Side-chain changes in a minibinder against a MucR family regulator

Our target is a MucR family transcriptional regulator from Desulfovibrionales, or possibly one domain of it.

Here is the target's sequence: MEEYLKQALDIVKAQASVRSMTEEEITSMVHKIAEGIKRVVEGREDASQAPVIDPKKAIKERTIVCLECGKSFKVLTKKHLASHGLTPKEYKEKWGYKKNTSLVCKSLARERRKKMESMKLWERRKAR

And here is our starting minibinder: PSEEERRLTMLSYIMAEFADAKIDRNGGMSEDEKFELYFSGFNLVYEIMENKEENYLEIFKEFFQ

The predicted pose of the binder on its target:
Amino acid sequence: MEEYLKQALDIVKAQASVRSMTEEEITSMVHKIAEGIKRVVEGREDASQAPVIDPKKAIKERTIVCLECGKSFKVLTKKHLASHGLTPKEYKEKWGYKKNTSLVCKSLARERRKKMESMKLWERRKAR
Amino acid sequence: PSEEERRLTMLSYIMAEFADAKIDRNGGMSEDEKFELYFSGFNLVYEIMENKEENYLEIFKEFFQ
């Protein structure tokens, strides 16, 4: 019951503590977050809980699909997921991904893997 | 090298120290598990740069705790 309202207030409080917010910004944010949580609790959740696509298929070659909104990106950023009220950890737990899953498209993951290998990050330990 | 390349390198090596510490705490990690840990941290480095996060030490501390 009051859990969702408390969560909305905690989010707004955290934002206010890290940046200046006008009274209008605070009011708008509280309304949007609380209304979104209320919709989830009151049963519109069933329609919004259905994933846009199968979570296993959301991570594609050139894009990754956000299961919350259906938009496609190359990377599901912390900032984007925060617009849905989720941390990357919470997002992974919600949709059944392993905690170590990288929320990036497959082609970018390969590029980043090659970049990490070229930087020889793992060779540091061997040299010790 | 460009300023962004230098920052990527710096953050990546700092990230790797946190990953090394977690590996040392959790003895018995497989090579695949170690690789996945480094790779997850590497993607976090890119996220830190894209979002211009200044408190990256606390971000790493939380991620690798």

Every structure and every effect on binding that I describe is a computed prediction, not a measurement.

We begin with Y13V/F35Y. In the binder's first helix, Y13 hydrogen-bonds to the backbone of target M119 and rests against L121 and R124. In its second helix, F35 lies on target R113 and M116. If these mutations are made, binding is likely to be better. V13 keeps only the contact with target R124, while Y35 retains the phenylalanine's partners, reaches target W122 and hydrogen-bonds to E117. The added hydroxyl may outweigh the losses at position 13, though we cannot separate the effects. This variant becomes our template, the best design so far, on which we build.

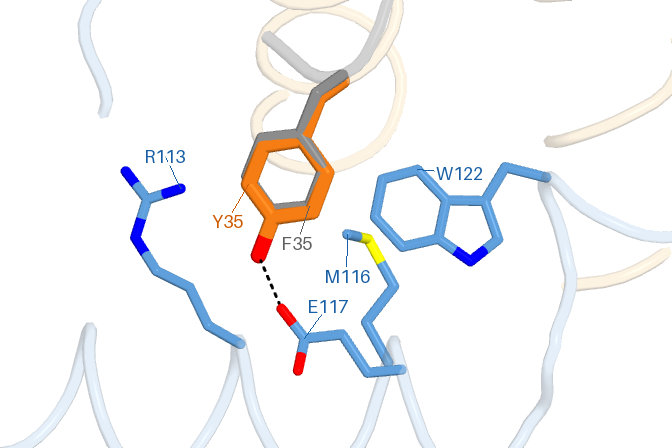
F35Y beside target R113, M116, E117 and W122, with the old side chain in gray, the new one in orange and the target's residues in blue. Only one of the repeated predictions is pictured each time, with dashes for its possible hydrogen bonds; the text follows the consensus of the predictions, so the two can differ.

Next is Y35A/S40F, which replaces that tyrosine along with a second-helix serine that grazes target N100. We expect binding to decrease relative to the template. F40 settles against target N100, but A35 makes no lasting contact, and the binder's Y38 and N43 lose their links to target M116 and R112, respectively. Alanine is probably too small to stand in for the ring. We keep the template.

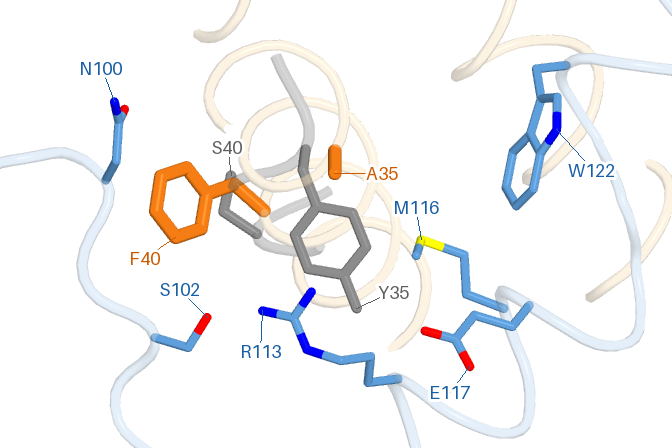
Y35A/S40F with target N100, S102, R113, M116, E117 and W122.

Now take E17K/Y46Q. E17, in the first helix, has no regular partner on the target, while Y46, in the second, leans on target R112. Following these mutations, the target is predicted to be bound far worse than by the template. The binder cannot be placed reliably, so I have no contacts to explain this. Removing a ring from an arginine could hurt, as could adding positive charge near a basic surface.

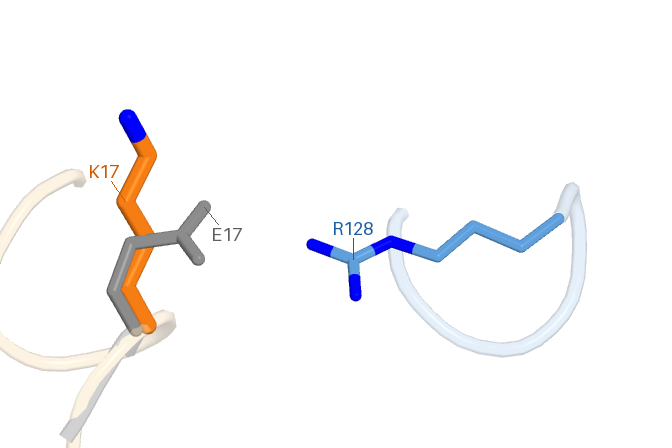
E17K laid onto the template's pose, with target R128.

V13Y/K34Q/S40A returns tyrosine to position 13, where valine touches target R124. In the binder's second helix, K34 has no stable contact and S40 only brushes target N100. With these changes, binding is likely to improve. Y13 regains target L121 and its hydrogen bond to the M119 backbone, Q34 meets target W122, and A40 sits lightly by target N100 and S102. Both the broader packing and the removal of a positive charge may help. We carry all three mutations forward.

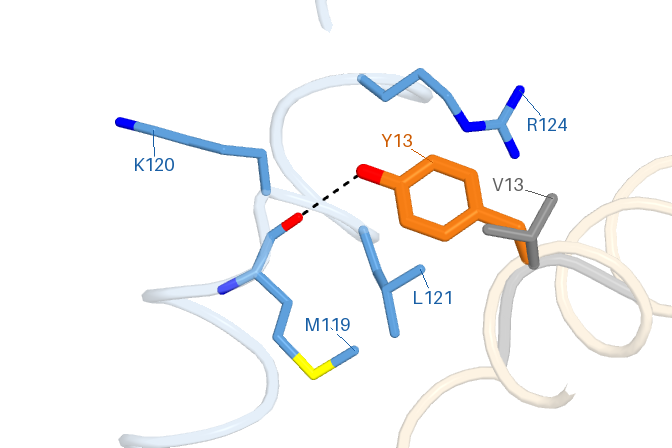
V13Y with target M119, K120, L121 and R124.

In E5Q/Y13E/Y35W, we change that same Y13, together with first-helix E5, which forms a salt bridge with target K115, and Y35, which touches target M116 and W122 and hydrogen-bonds to E117. Binding is expected to stay about level with the template. Q5 hydrogen-bonds to target K115, E13 pairs with target R124, and W35 covers target R113, M116 and W122 without the bond to E117. These look like offsetting trades, and the template stays.

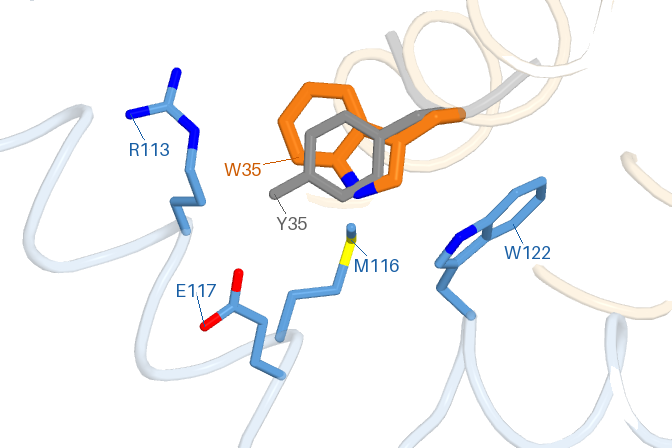
Y35W with target R113, M116, E117 and W122.

Consider E31D/F42H, both in the second helix. E31 rests on target W122 and forms a salt bridge with K126, while F42 sits among target R112, K115, M116 and M119. After this change, the predicted binding is far weaker than the template's. The shorter D31 still touches the tryptophan but loses the salt bridge. H42 hydrogen-bonds to the backbone of target R112 and contacts K115, M116 and L121, but no longer M119. A polar ring plausibly suits this methionine-lined patch poorly, although the lost charge pair may matter too.

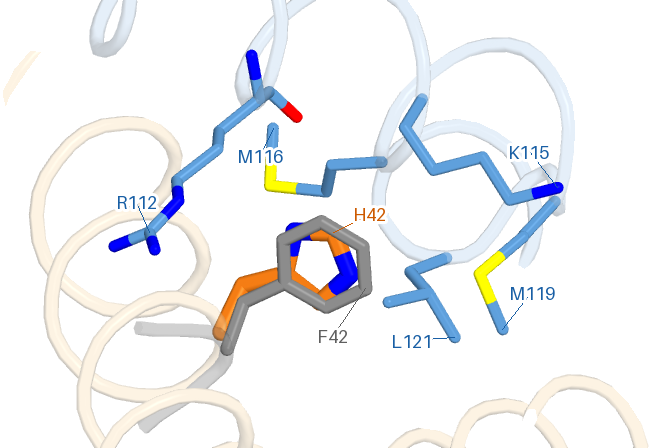
F42H with target R112, K115, M116, M119 and L121.

F42W/E47W puts a larger ring in that same patch and also replaces second-helix E47, which hydrogen-bonds to the backbone of target K78. If we make both mutations, binding is likely to be far poorer. No dependable arrangement of the complex emerges. Tryptophan may be too bulky at either site, but that is only an inference from its size.

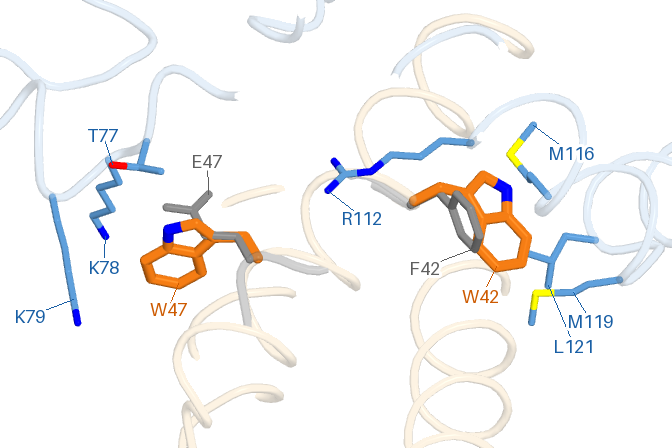
F42W/E47W overlaid on the template's pose, with target T77, K78, K79, R112, M116, M119 and L121.

We turn to Y13Q/Y38L/N43V. Y13 contacts target M119, L121 and R124. In the middle of the second helix, Y38 spans target M116, L121, W122 and R125, and N43 hydrogen-bonds to target S102 and R112. Here we expect binding to fall far below the template's. The modelled placement is too uncertain to read. Chemically, the variant gives up two aromatic rings, and valine's side chain cannot make asparagine's hydrogen bonds, so several causes are possible.

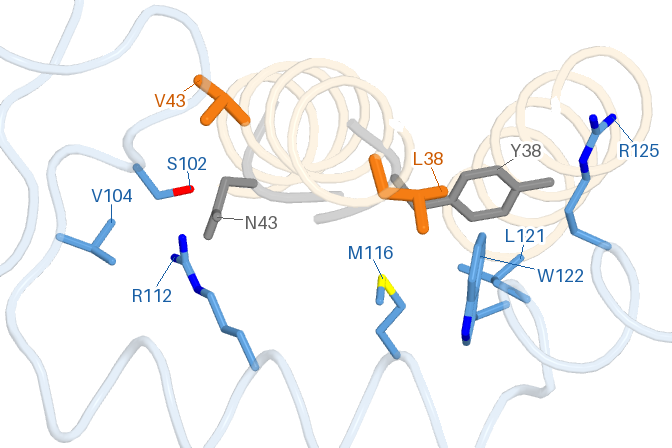
Y38L/N43V laid onto the template's pose, with target S102, R112, M116, L121, W122 and R125.

Y35L/Y38M/N43E revisits Y38 and N43 and adds Y35, the partner of target M116, E117 and W122. Following these mutations, the target is predicted to be held much less well. The binder shifts: L35 keeps only target W122, M38 just skims target M116 and W122, and E43 touches target S102 without the former hydrogen bonds. The binder's Y13 also loses its bond to the target backbone. Flat rings may be what seats this helix, though the change at 43 could share the blame.

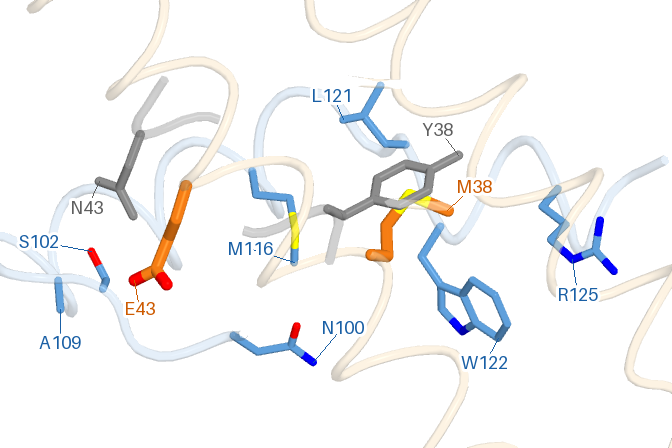
Y38M/N43E with target S102, M116, L121, W122 and R125.

Now for L8F/N51Q. L8, early in the first helix, lies against target M119, and N51, at the end of the second, scarcely reaches target K79. If this pair is introduced, binding is likely to be better. F8 stays on target M119, Q51 brushes target T77 and K79, and the binder's E5 loses its salt bridge to target K115. An aromatic ring often sits well on methionine, but the contacts do not clearly explain the gain. This is our new template.

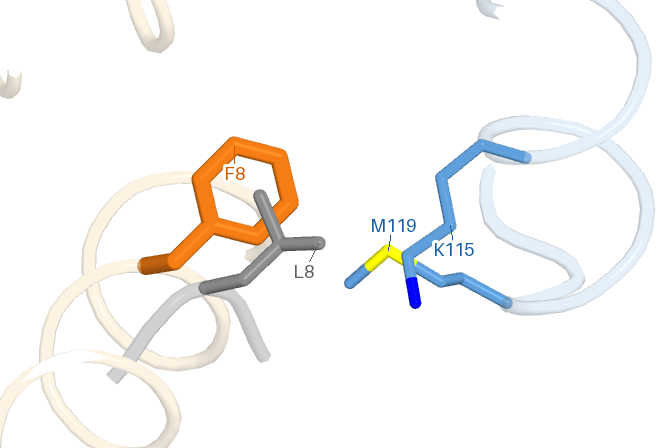
L8F with target K115 and M119.

In I23W/Y35D, the first-helix isoleucine we replace rests on target R125, and the tyrosine still engages target M116, E117 and W122. Binding is expected to drop steeply relative to the template. W23 hardly touches the arginine, and D35 exchanges the tyrosine's contacts for a salt bridge with target R113. The binder's E31 and Q34 both come away from target W122. New salt bridges also form to target R124, so charge pairing seems unable to make up for the lost packing here.

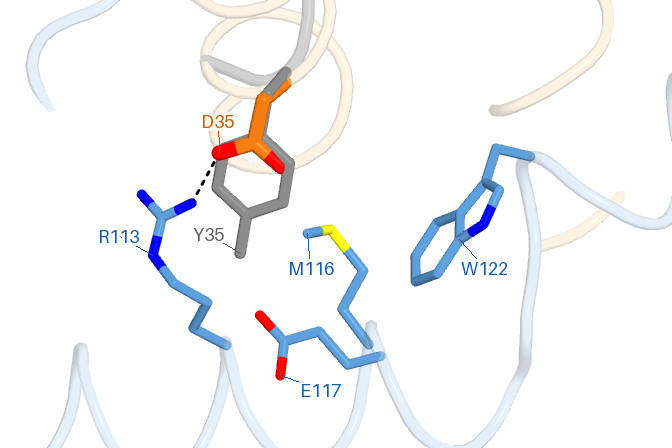
Y35D with target R113, M116, E117 and W122.

Next comes L37F/F39H/E53N. In the second helix, L37 grazes target N100 and F39 nestles among target A109, R112, R113 and M116, while E53, in a loop, has no consistent partner. After these changes, the target is predicted to be bound far worse. Neither F37 nor N53 holds a contact. H39 hydrogen-bonds to the backbone of target A109 but loses R112, and the binder's E47 loses its bond to target K78. My reading is that position 39 prefers a nonpolar ring, though this variant does not isolate it.

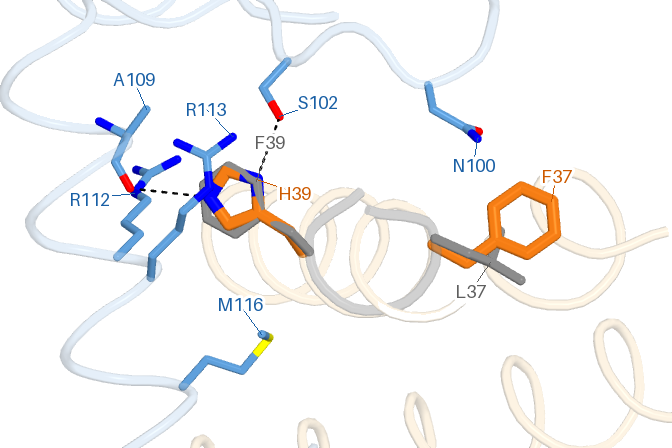
L37F/F39H with target N100, S102, A109, R112, R113 and M116.

Let us look at Y13K/N26D/A40L. Y13 has its bond to the backbone of target M119 and its contacts with L121 and R124. N26, at the end of the first helix, makes no sustained contact, and A40 touches target N100. With these mutations made, binding is likely to be stronger. K13 only brushes target L121 and R124, D26 stays unengaged, and L40 lies across the target's loop at N100 and S102, while binder N43 loses its bond to that serine. Leucine may fill the space by the loop better, and the tyrosine at 13 appears dispensable in this combination. All three mutations enter the template.

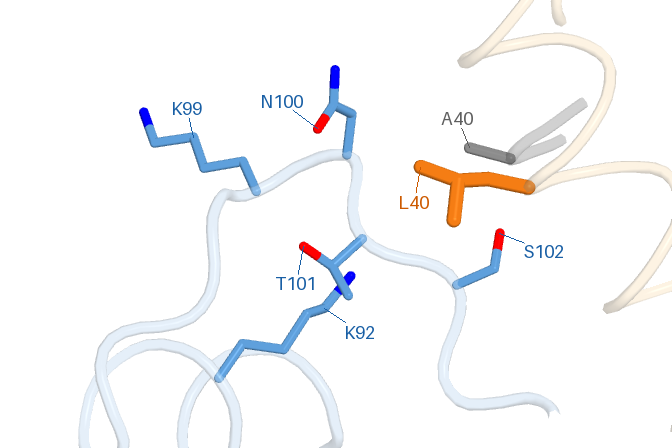
A40L with target K92, K99, N100, T101 and S102.

M15R/A16L changes neighbors in the first helix, each in only glancing contact with target L121. For this variant, we expect a large decrease in binding relative to the template. There is no trustworthy structure to tell us why. A new charge or extra bulk might disturb how the binder's helices fit together, or how they approach the target.

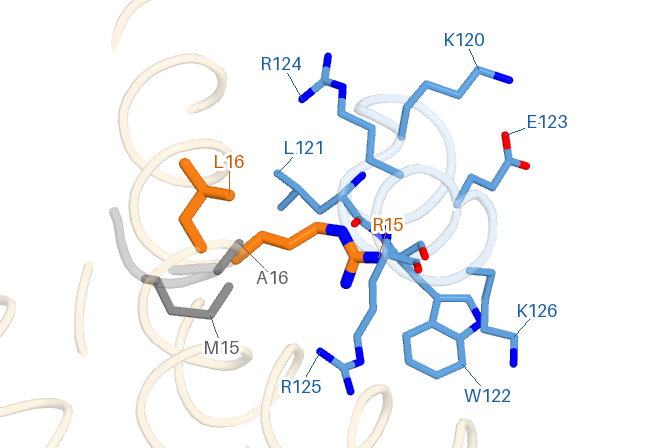
M15R/A16L overlaid on the template's pose, with target residues K120 through K126.

In F8L/Q34E/Y35F, F8 starts on target M119, Q34 touches target W122 and hydrogen-bonds to R125, and Y35 lies on target M116 and W122 with its bond to E117. Following these mutations, predicted binding is far worse than the template's. L8 keeps the methionine contact, and E34 forms a salt bridge with target R125 but leaves W122. F35 covers target R113, M116, E117 and W122, without the hydrogen bond. Two mutations undo parts of earlier favorable variants, which fits a role for the ring at 8 or the hydroxyl at 35 without proving either.

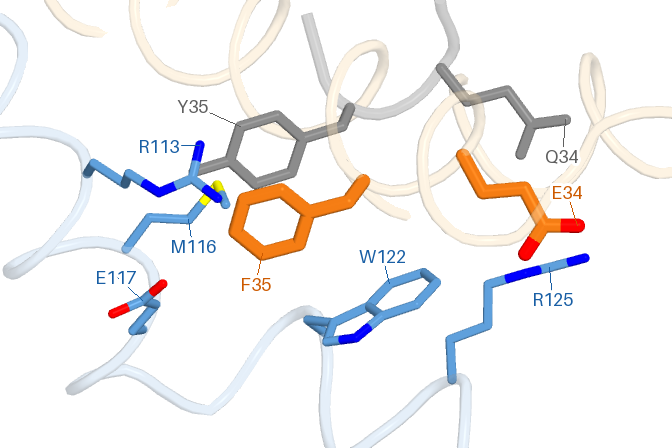
Q34E/Y35F with target R113, M116, E117, W122 and R125.

Then we have E36Q/F39Y in the second helix. E36 touches target N100 and forms a salt bridge with R113, and F39 is surrounded by target S102, A109, R112, R113 and M116. If both are changed, binding is likely to be far poorer. Q36 loses the salt bridge, while Y39 keeps its neighbors and adds a hydrogen bond to the backbone of target A109. The cost may lie in the missing charge or in burying a hydroxyl. As with histidine here, a new backbone bond does not rescue the variant.

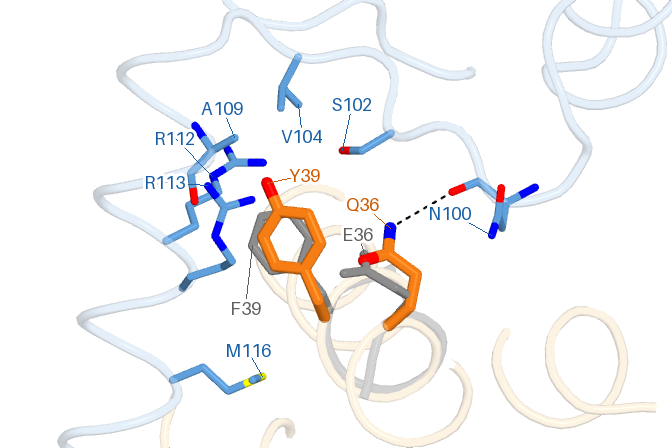
E36Q/F39Y with target N100, S102, A109, R112, R113 and M116.

Now consider A16K/E31Q. A16 sits at the edge of target L121, and E31 rests on target W122 and K126, forming a salt bridge with the lysine. Binding is expected to decrease relative to the template. K16 presses on target L121 and hydrogen-bonds to the backbone of E123, but Q31 disengages, and the binder's Q34 loses target W122 and R125. The loosened start of the second helix probably outweighs what the lysine adds.

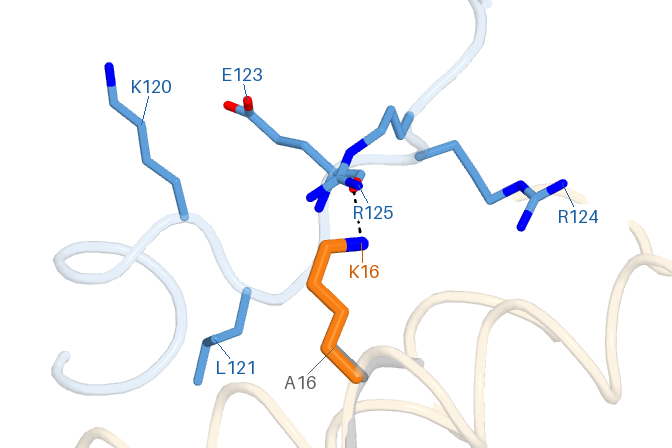
A16K with target K120, L121, E123, R124 and R125.

The best design overall is therefore the template reached with Y13K/N26D/A40L. It differs from the starting design by L8F/Y13K/N26D/K34Q/F35Y/S40L/N51Q and is predicted to bind far better, with a confidently modelled interface.

Here is its sequence: PSEEERRFTMLSKIMAEFADAKIDRDGGMSEDEQYELYFLGFNLVYEIMEQKEENYLEIFKEFFQ

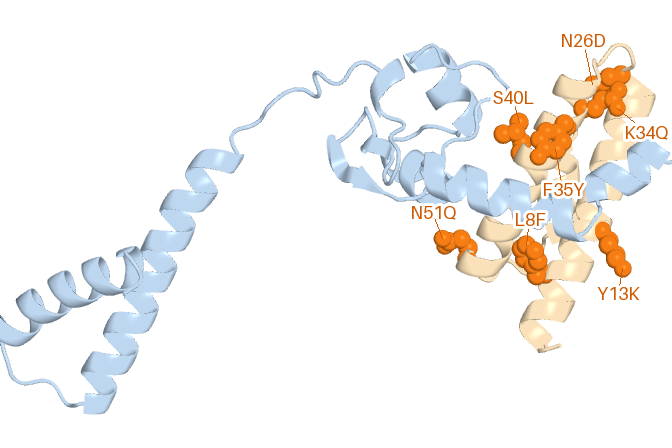
The whole final complex, with the target in pale blue, the binder in pale orange and the side chains that differ from the start as orange spheres.

So what does this target want? Remembering that the mutations always come in groups, we can say that the predictions favor an aromatic face on the binder's second helix, laid along the target's helical surface from A109 to R125. That means phenylalanine at 39 and 42 around target M116, tyrosine at 38, tyrosine at 46 against target R112, and at 35 a tyrosine that reaches target E117 and W122, with tryptophan apparently tolerated.

Around that core, the predictions favor glutamates at binder positions 31 and 36 to pair with target K126 and R113, glutamine at 34 beside target W122 and R125, and asparagine at 43 to hydrogen-bond with target R112. They also lean toward phenylalanine at 8 on target M119 and leucine at 40 against the target's loop, while position 13 accepts quite different side chains. They disfavor variants that strip away the central rings, put polar or larger rings at 39 or 42, shorten or neutralize those glutamates, or add bulk and positive charge at 15 and 16, even where a new hydrogen bond or salt bridge appears in exchange.